The target is the bacterial ribosomal N-acetyltransferase YdaF.

Target sequence: MLKGNNIHIRAIREADLDELARHLNDIEGRGEFLPTIMVSNAELHRQYNEDGFISEASSRFLITDHSGHILGSVWAFKSVPYFDAMEVGYHIFEPQNCGKGFASEALRLFTDFLFESQQINRVEVRVSTENTASENVAKKIGFVYEGTNREAAFSKGKLFDMHMYSIIRRDWQQV

Starting minibinder sequence: MKAEELEKIIREMAEKIKSPEDFKELYEFAKENAAGIQGEPEDDYAVYIHLEDDYYSANIFVAYDEDSKKIFINIQRR

Structure prediction before any mutation:
Amino acid sequence: MLKGNNIHIRAIREADLDELARHLNDIEGRGEFLPTIMVSNAELHRQYNEDGFISEASSRFLITDHSGHILGSVWAFKSVPYFDAMEVGYHIFEPQNCGKGFASEALRLFTDFLFESQQINRVEVRVSTENTASENVAKKIGFVYEGTNREAAFSKGKLFDMHMYSIIRRDWQQV
Amino acid sequence: MKAEELEKIIREMAEKIKSPEDFKELYEFAKENAAGIQGEPEDDYAVYIHLEDDYYSANIFVAYDEDSKKIFINIQRR
């Protein structure tokens, strides 16, 4: 669907679901800041069969290299129903693929995609205050700090403060 | 052509997709007629289409999974 310099972003196919389940259930690969909720293959197949992970309220895609190897996932959802906005998340599944600019390129491509394909004014991302890598990704592509939600997230027995970052259409159009 | 009429045509084309060639036909029609388009006809058979005129706006996502033969259509209207 989207072609970048080092990565592609594409729709999820039925053939991807077993590999996706392995990555989503890899507790070490999820790191410290993503939920530890396990997902069954049956539930992924049910979600796939329902809408292919694409609905009015949310979407999920895969991040691949140019050879088609799955690197991670990127997704969008309406976190506040009355905002003219979409919130974005992303995850590079394996540690050896982190720190190579894949997340930054994916967030930039996907942000551009959302603004070009939807009549929204904002793209938002929330990052744990302790997740400096993800915060740097948002800053690098032009997201602006808007505040911190105190103790807003819980993962692996720990509460985290969450930074809110956004980019608005007016500023995106100047890039 | 009006955005509402284009939406109906694209939705009907999408509902009839049975092959990569059918997807490509939809892609080329949308490329010639839509206000915006994102996707590639030969990669993952997925496209995001923006339709707009003075009185109507819609966003259409179409994905065809060649292996499962499933078609996913999502339409958001203003």

All structures and binding effects described here are predicted by computation, and none is measured in the laboratory.

## Mutant 1: F72V

The interaction between the target and the F72V mutant is predicted to suffer badly relative to the starting design, which is the first incumbent (the best design so far). Binder Phe72, on strand 4, rests against target Tyr48, Asp51 and Gly52. With valine there, the binder cannot be placed reliably on the target. The small, branched side chain probably fails to cover the surface that the ring spans.

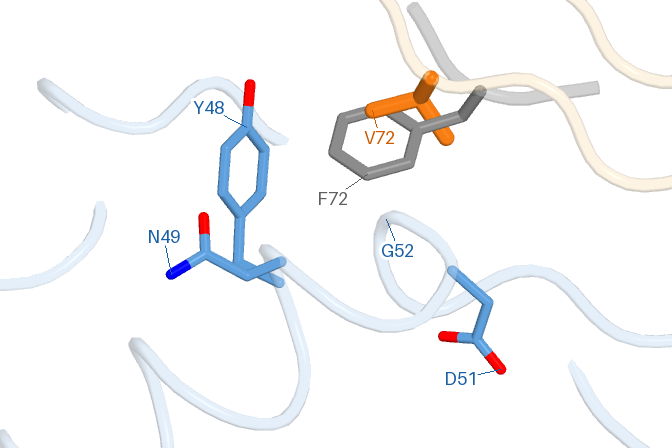
F72V near target Tyr48, Asp51 and Gly52, with the old side chain in gray, the new one in orange and target residues in blue. These views use one predicted model apiece and draw its polar contacts as dashes; the discussion ignores those that don't recur across predictions.

## Mutant 2: N74A

With N74A in place, predicted binding is about the same as for the incumbent. Binder Asn74, on strand 4, lies against target Ser55, and alanine keeps that contact, so the amide appears dispensable. The change is not carried forward.

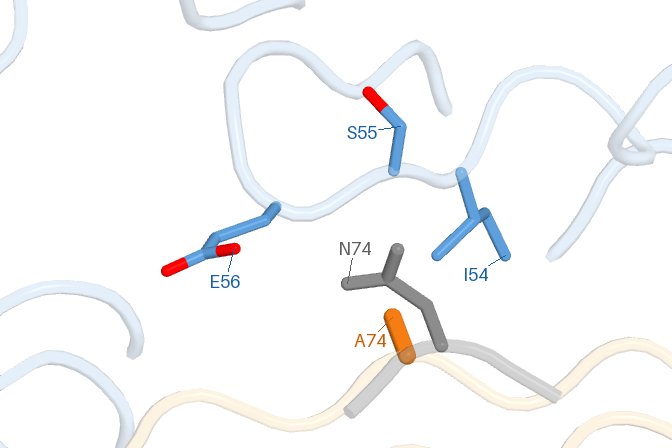
N74A beside target Ile54, Ser55 and Glu56.

## Mutant 3: S68P

S68P brings a large loss in predicted affinity. Binder Ser68 sits in the loop before strand 4, where it touches target Glu14 and hydrogen-bonds to target Tyr48. The proline mutant has no dependable bound arrangement. Proline lacks the hydroxyl and restricts the backbone, and either difference could upset this loop.

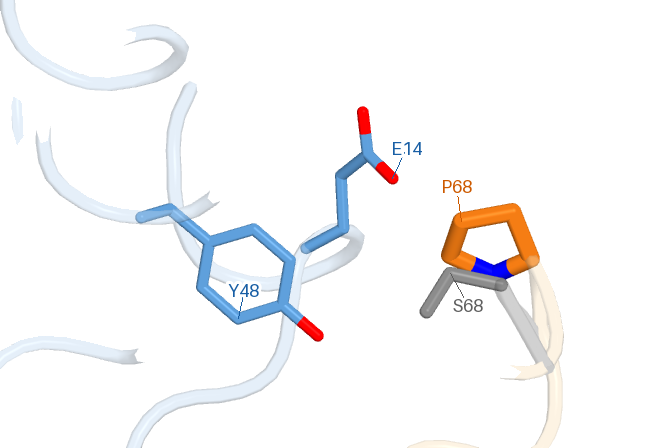
S68P with target Glu14 and Tyr48.

## Mutant 4: F72M

The modelled interaction with the target suffers severely in the F72M mutant. As with valine, it is unclear how the binder would sit once its ring no longer meets target Tyr48, Asp51 and Gly52. Methionine is hydrophobic and fairly large but flexible, which suggests that the site needs a flat, rigid shape as well as nonpolar bulk.

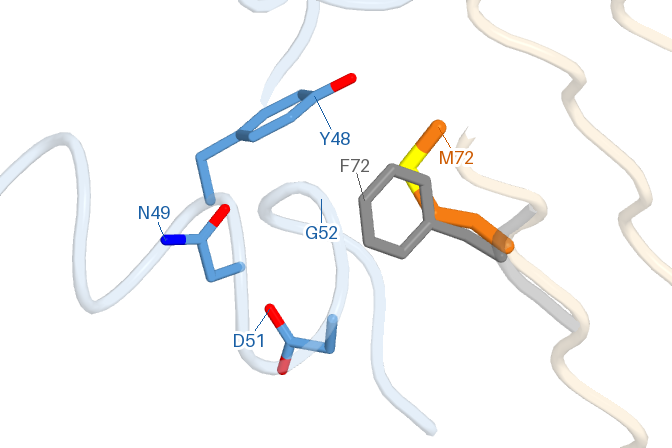
F72M near target Tyr48, Asn49, Asp51 and Gly52.

## Mutant 5: Q38I

With Q38I in place, binding is predicted to be stronger than for the incumbent. Binder Gln38, on strand 1, hydrogen-bonds to target Glu116. Isoleucine gives up that bond and nestles against target Phe113 and Glu116. Covering the aromatic ring is probably worth more than a polar bond that competes with water. This mutant becomes the incumbent.

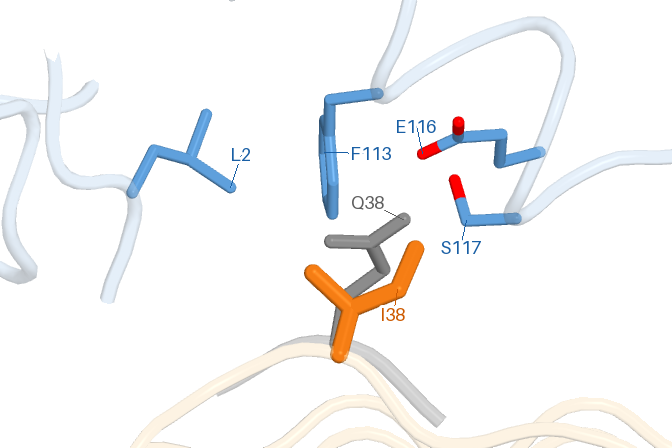
Q38I among target Leu2, Phe113, Glu116 and Ser117.

## Mutant 6: D43E

D43E leaves predicted affinity about level. Binder Asp43, in a loop, forms a salt bridge with target Lys3 and a hydrogen bond from its backbone to target Arg13. The longer glutamate only grazes target His8, Arg13 and His66. However, binder Glu42 takes over the bridge to Lys3, and binder Glu40 gains a backbone hydrogen bond with target Met1, while binder Phe61 loses touch with Met1. The neighbors seem to compensate, and the incumbent stays.

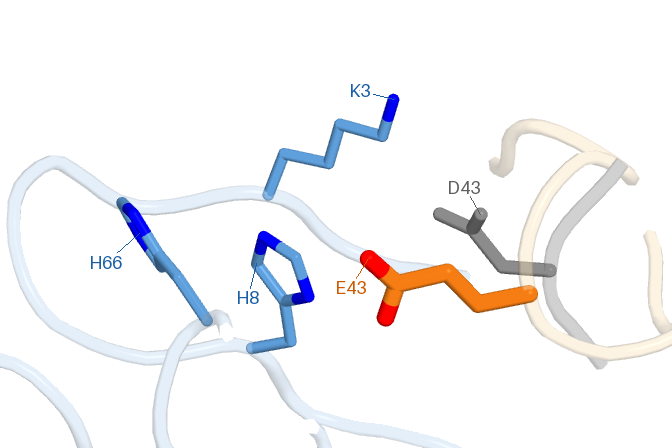
D43E with target Lys3, His8 and His66.

## Mutant 7: D44E and E52T

The interaction is predicted to suffer when D44E and E52T are combined. Binder Asp44, in a loop, hydrogen-bonds to the backbone of target Met1 and Ala11 and leans on Met1 and Arg10. Glutamate keeps all of this except the Ala11 bond. The bridge from binder Asp43 to target Lys3 also goes, as does the contact between binder Phe61 and target Phe61.

Binder position 52, on strand 2, has no lasting target contact in either form. The longer acid at 44 may therefore be disturbing the loop, although the changes are not tested separately.

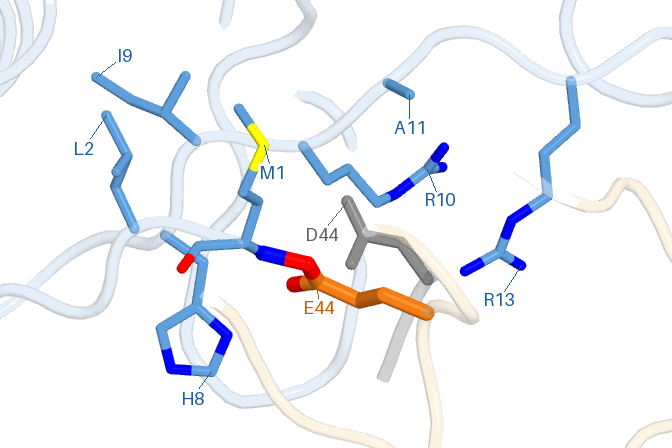
D44E near target Met1, Arg10, Ala11 and Arg13.

## Mutant 8: F61M

With F61M in place, computed binding is stronger than for the incumbent. Binder Phe61, on strand 3, contacts target Met1, Ile54 and Phe61, whereas methionine contacts target Ile54 and Gln118. Around it, binder Asp43 reaches target Met1 and binder Phe72 reaches target Ile54. Binder Tyr48 trades its contact and hydrogen bond with target Ser117 for contact with target Phe61.

The slimmer, flexible side chain plausibly lets its neighbors settle more closely onto hydrophobic surface. The new incumbent carries Q38I and F61M.

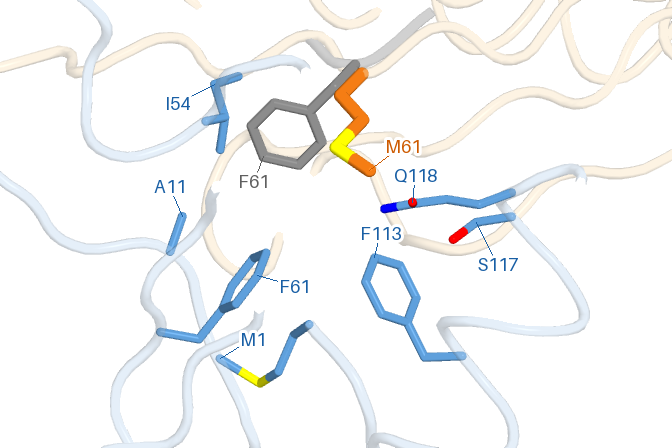
F61M amid target Met1, Ile54, Phe61 and Gln118.

## Mutant 9: S68W and I73A

Together, S68W and I73A cause a steep drop in predicted affinity. In the incumbent, binder Ser68 engages target Glu14 and Tyr48, while binder Ile73, on strand 4, just brushes target Ile54. No trustworthy placement emerges for the mutant. Tryptophan may crowd the serine's site, and alanine may weaken the binder's own fold, but their effects cannot be separated.

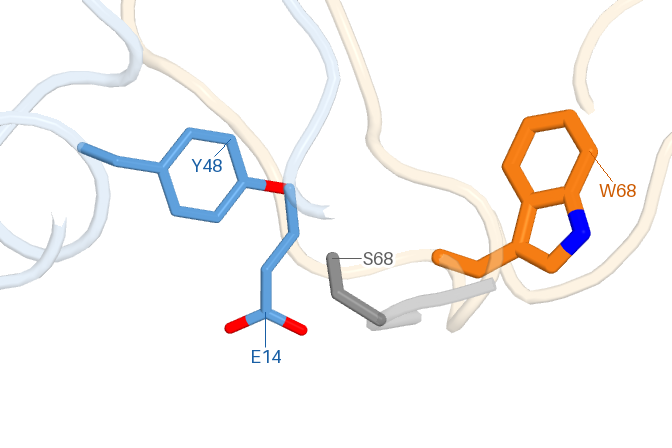
S68W near target Glu14 and Tyr48, with the mutant laid onto the earlier design's pose.

## Mutant 10: Y48F and D54E

The mutant carrying Y48F and D54E is expected to interact less well with the target. Binder position 48, on strand 2, lies against target Phe61 and Phe113 with or without its hydroxyl. Binder position 54, in a loop, makes no persistent target contact as either acid. The contacts do not explain the loss or show which change causes it.

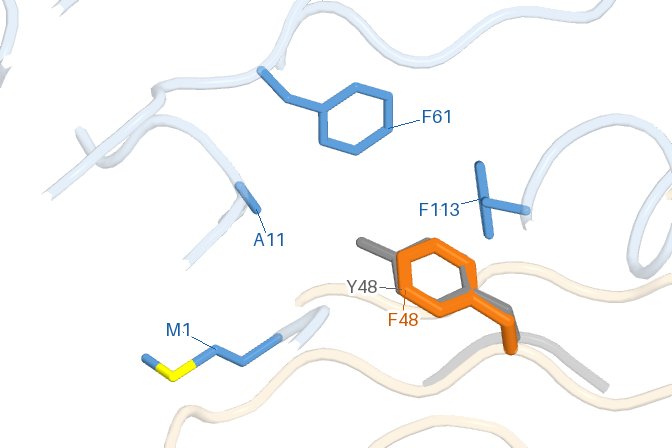
Y48F beside target Phe61 and Phe113.

## Mutant 11: F72Y

With F72Y in place, predicted binding is much weaker than for the incumbent. Tyrosine at binder position 72 still meets target Tyr48, Asp51 and Gly52 and adds a hydrogen bond to the backbone of that Tyr48, but it loses target Ile54. Binder Asn74 also leaves target Ser55, while binder Arg78 gains a hydrogen bond to target Gln119.

Accommodating the hydroxyl may shift the ring and its strand at a cost that the new bonds do not repay. Aromatic character alone appears insufficient here.

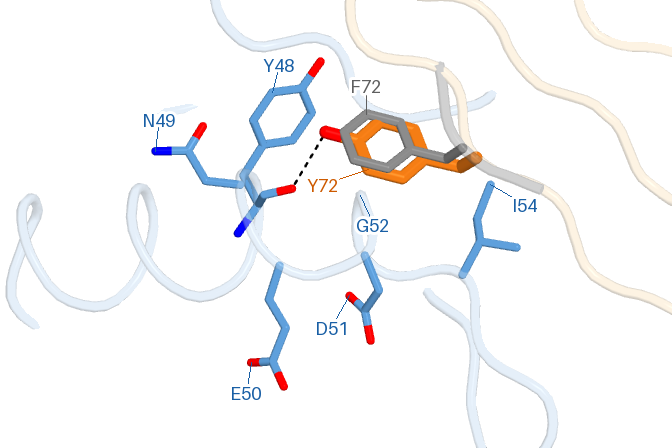
F72Y with target Tyr48, Asp51, Gly52 and Ile54.

## Mutant 12: F72M and I73L

Pairing F72M with I73L gives a large loss in predicted affinity. Binder Met72 touches only target Gly52, giving up target Tyr48, Asp51 and Ile54, and binder Leu73 has no consistent target contact. Binder Lys70 gains contact with target Asn49 and a hydrogen bond to its backbone, but binder Asp44 lets go of target Arg10 and Ala11. F72M alone fares similarly in the starting design, so the missing ring is the likely cause.

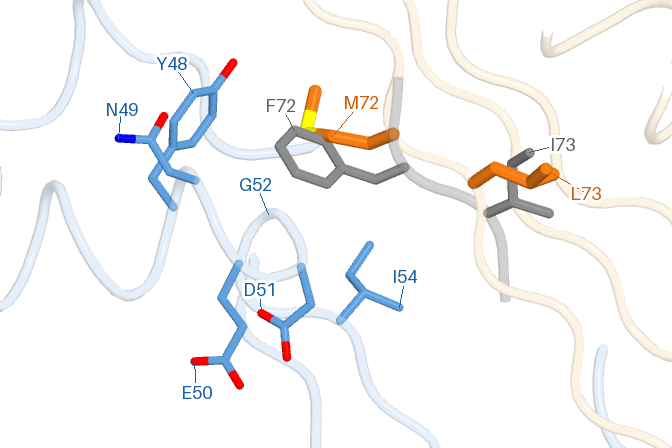
F72M and I73L near target Tyr48, Asp51, Gly52 and Ile54.

## Mutant 13: H50R and D67E

The predicted interaction benefits from H50R and D67E together. Binder position 50, on strand 2, only skims target Glu116 before and after, and the same is true of binder loop position 67 and target Ala15. Arginine could be attracted to the nearby glutamate, but no salt bridge appears. The contacts leave the gain unexplained, and neither change can take the credit. Both join Q38I and F61M in the incumbent.

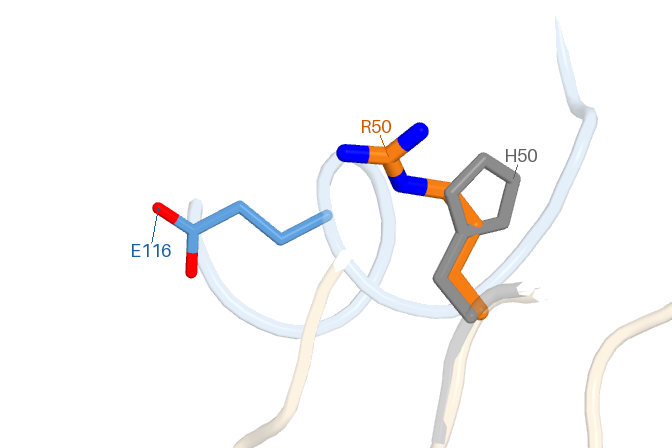
H50R near target Glu116.

## Mutant 14: I38E

With I38E in place, modelled binding is far weaker than for the incumbent. Binder Ile38 lies against target Phe113, whereas glutamate loses that contact and puts a negative charge close to target Glu116. Repulsion probably compounds the lost hydrophobic contact. This fits the predicted order at this position: isoleucine, then neutral glutamine, then the acid.

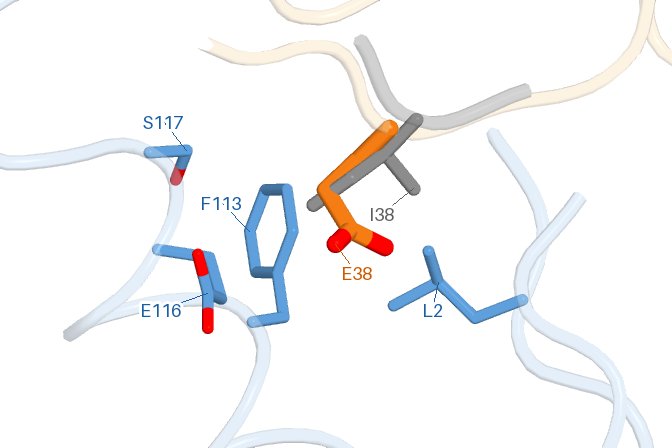
I38E among target Leu2, Phe113, Glu116 and Ser117.

## Mutant 15: D43E and D65I

D43E with D65I produces a sharp fall in predicted affinity. Binder Asp65, on strand 3, touches target Arg13 and Tyr48 and hydrogen-bonds to that tyrosine and to the backbone of target Glu14. Isoleucine cannot make these bonds and holds no stable contact. Binder Glu43 loses target Met1 and Lys3, the binder shifts on the target, and binder Asp44 parts from target Met1 and Arg10.

D43E alone is roughly neutral in an earlier incumbent, which points to D65I, though a joint effect remains possible.

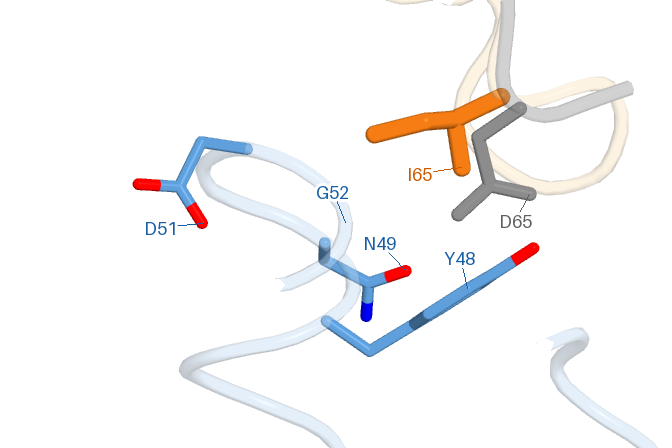
D65I near target Tyr48, Asn49, Asp51 and Gly52, with the old binder laid onto the new pose.

## Mutant 16: N59T

The interaction is predicted to be essentially unaffected by N59T. On binder strand 3, threonine keeps the asparagine's contact with target Ser117 and adds a hydrogen bond to its backbone. Binder Ile38 also reaches Ser117, and binder Glu40 engages target Met1 and Lys3. However, binder Lys70 loses its hydrogen bond to target Asn49, and binder Phe72 loses target Ile54. Gains and losses appear to cancel, and the incumbent stays.

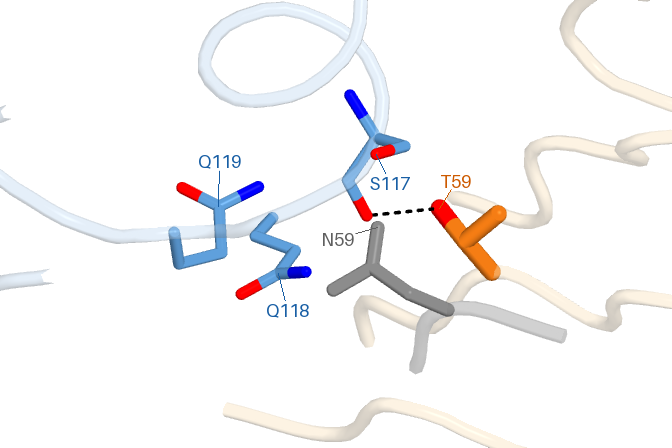
N59T beside target Ser117, Gln118 and Gln119.

## What the predictions favor

The best design overall is mutant 13, carrying Q38I, H50R, F61M and D67E. It is predicted to bind far better than the starting design, with a confidently modelled interface.

Final sequence: MKAEELEKIIREMAEKIKSPEDFKELYEFAKENAAGIIGEPEDDYAVYIRLEDDYYSANIMVAYDEESKKIFINIQRR

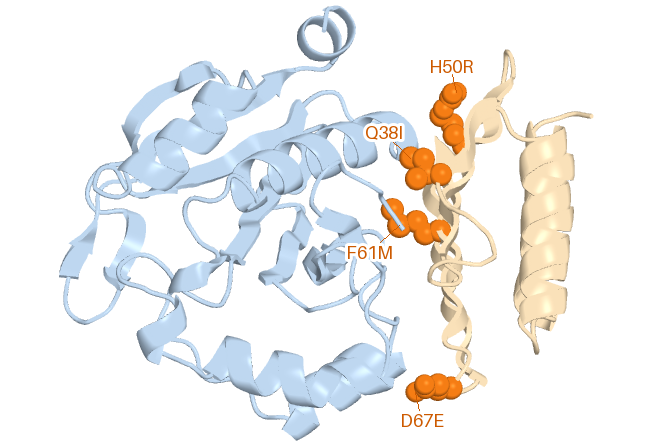
The final complex, with the target in pale blue, the binder in pale orange and side chains that differ from the start as orange spheres.

The predictions favor closely fitted nonpolar side chains on the binder's strands. Position 72 needs phenylalanine against target Tyr48, Asp51, Gly52 and Ile54, with valine, methionine and tyrosine all strongly disfavored. Position 38 prefers isoleucine against target Phe113, and position 61 prefers methionine to phenylalanine beside target Ile54 and Gln118.

They also favor keeping short polar residues: binder Asp65 and Ser68 at target Glu14 and Tyr48, and binder Asp44 at target Met1, Arg10 and Ala11. The evidence for the aspartates comes from paired changes, as does that for keeping binder Tyr48 and adopting Arg50 with Glu67. Binder positions 43, 59 and 74 each tolerate the single change tried alone there.

The features to avoid are an acid facing target Glu116, proline at binder position 68 and, less certainly, a bulky residue there or a hydrophobic one at 65. An added hydrogen bond does not raise predicted affinity in these mutants when it comes at the expense of the contact between binder Phe72 and target Ile54.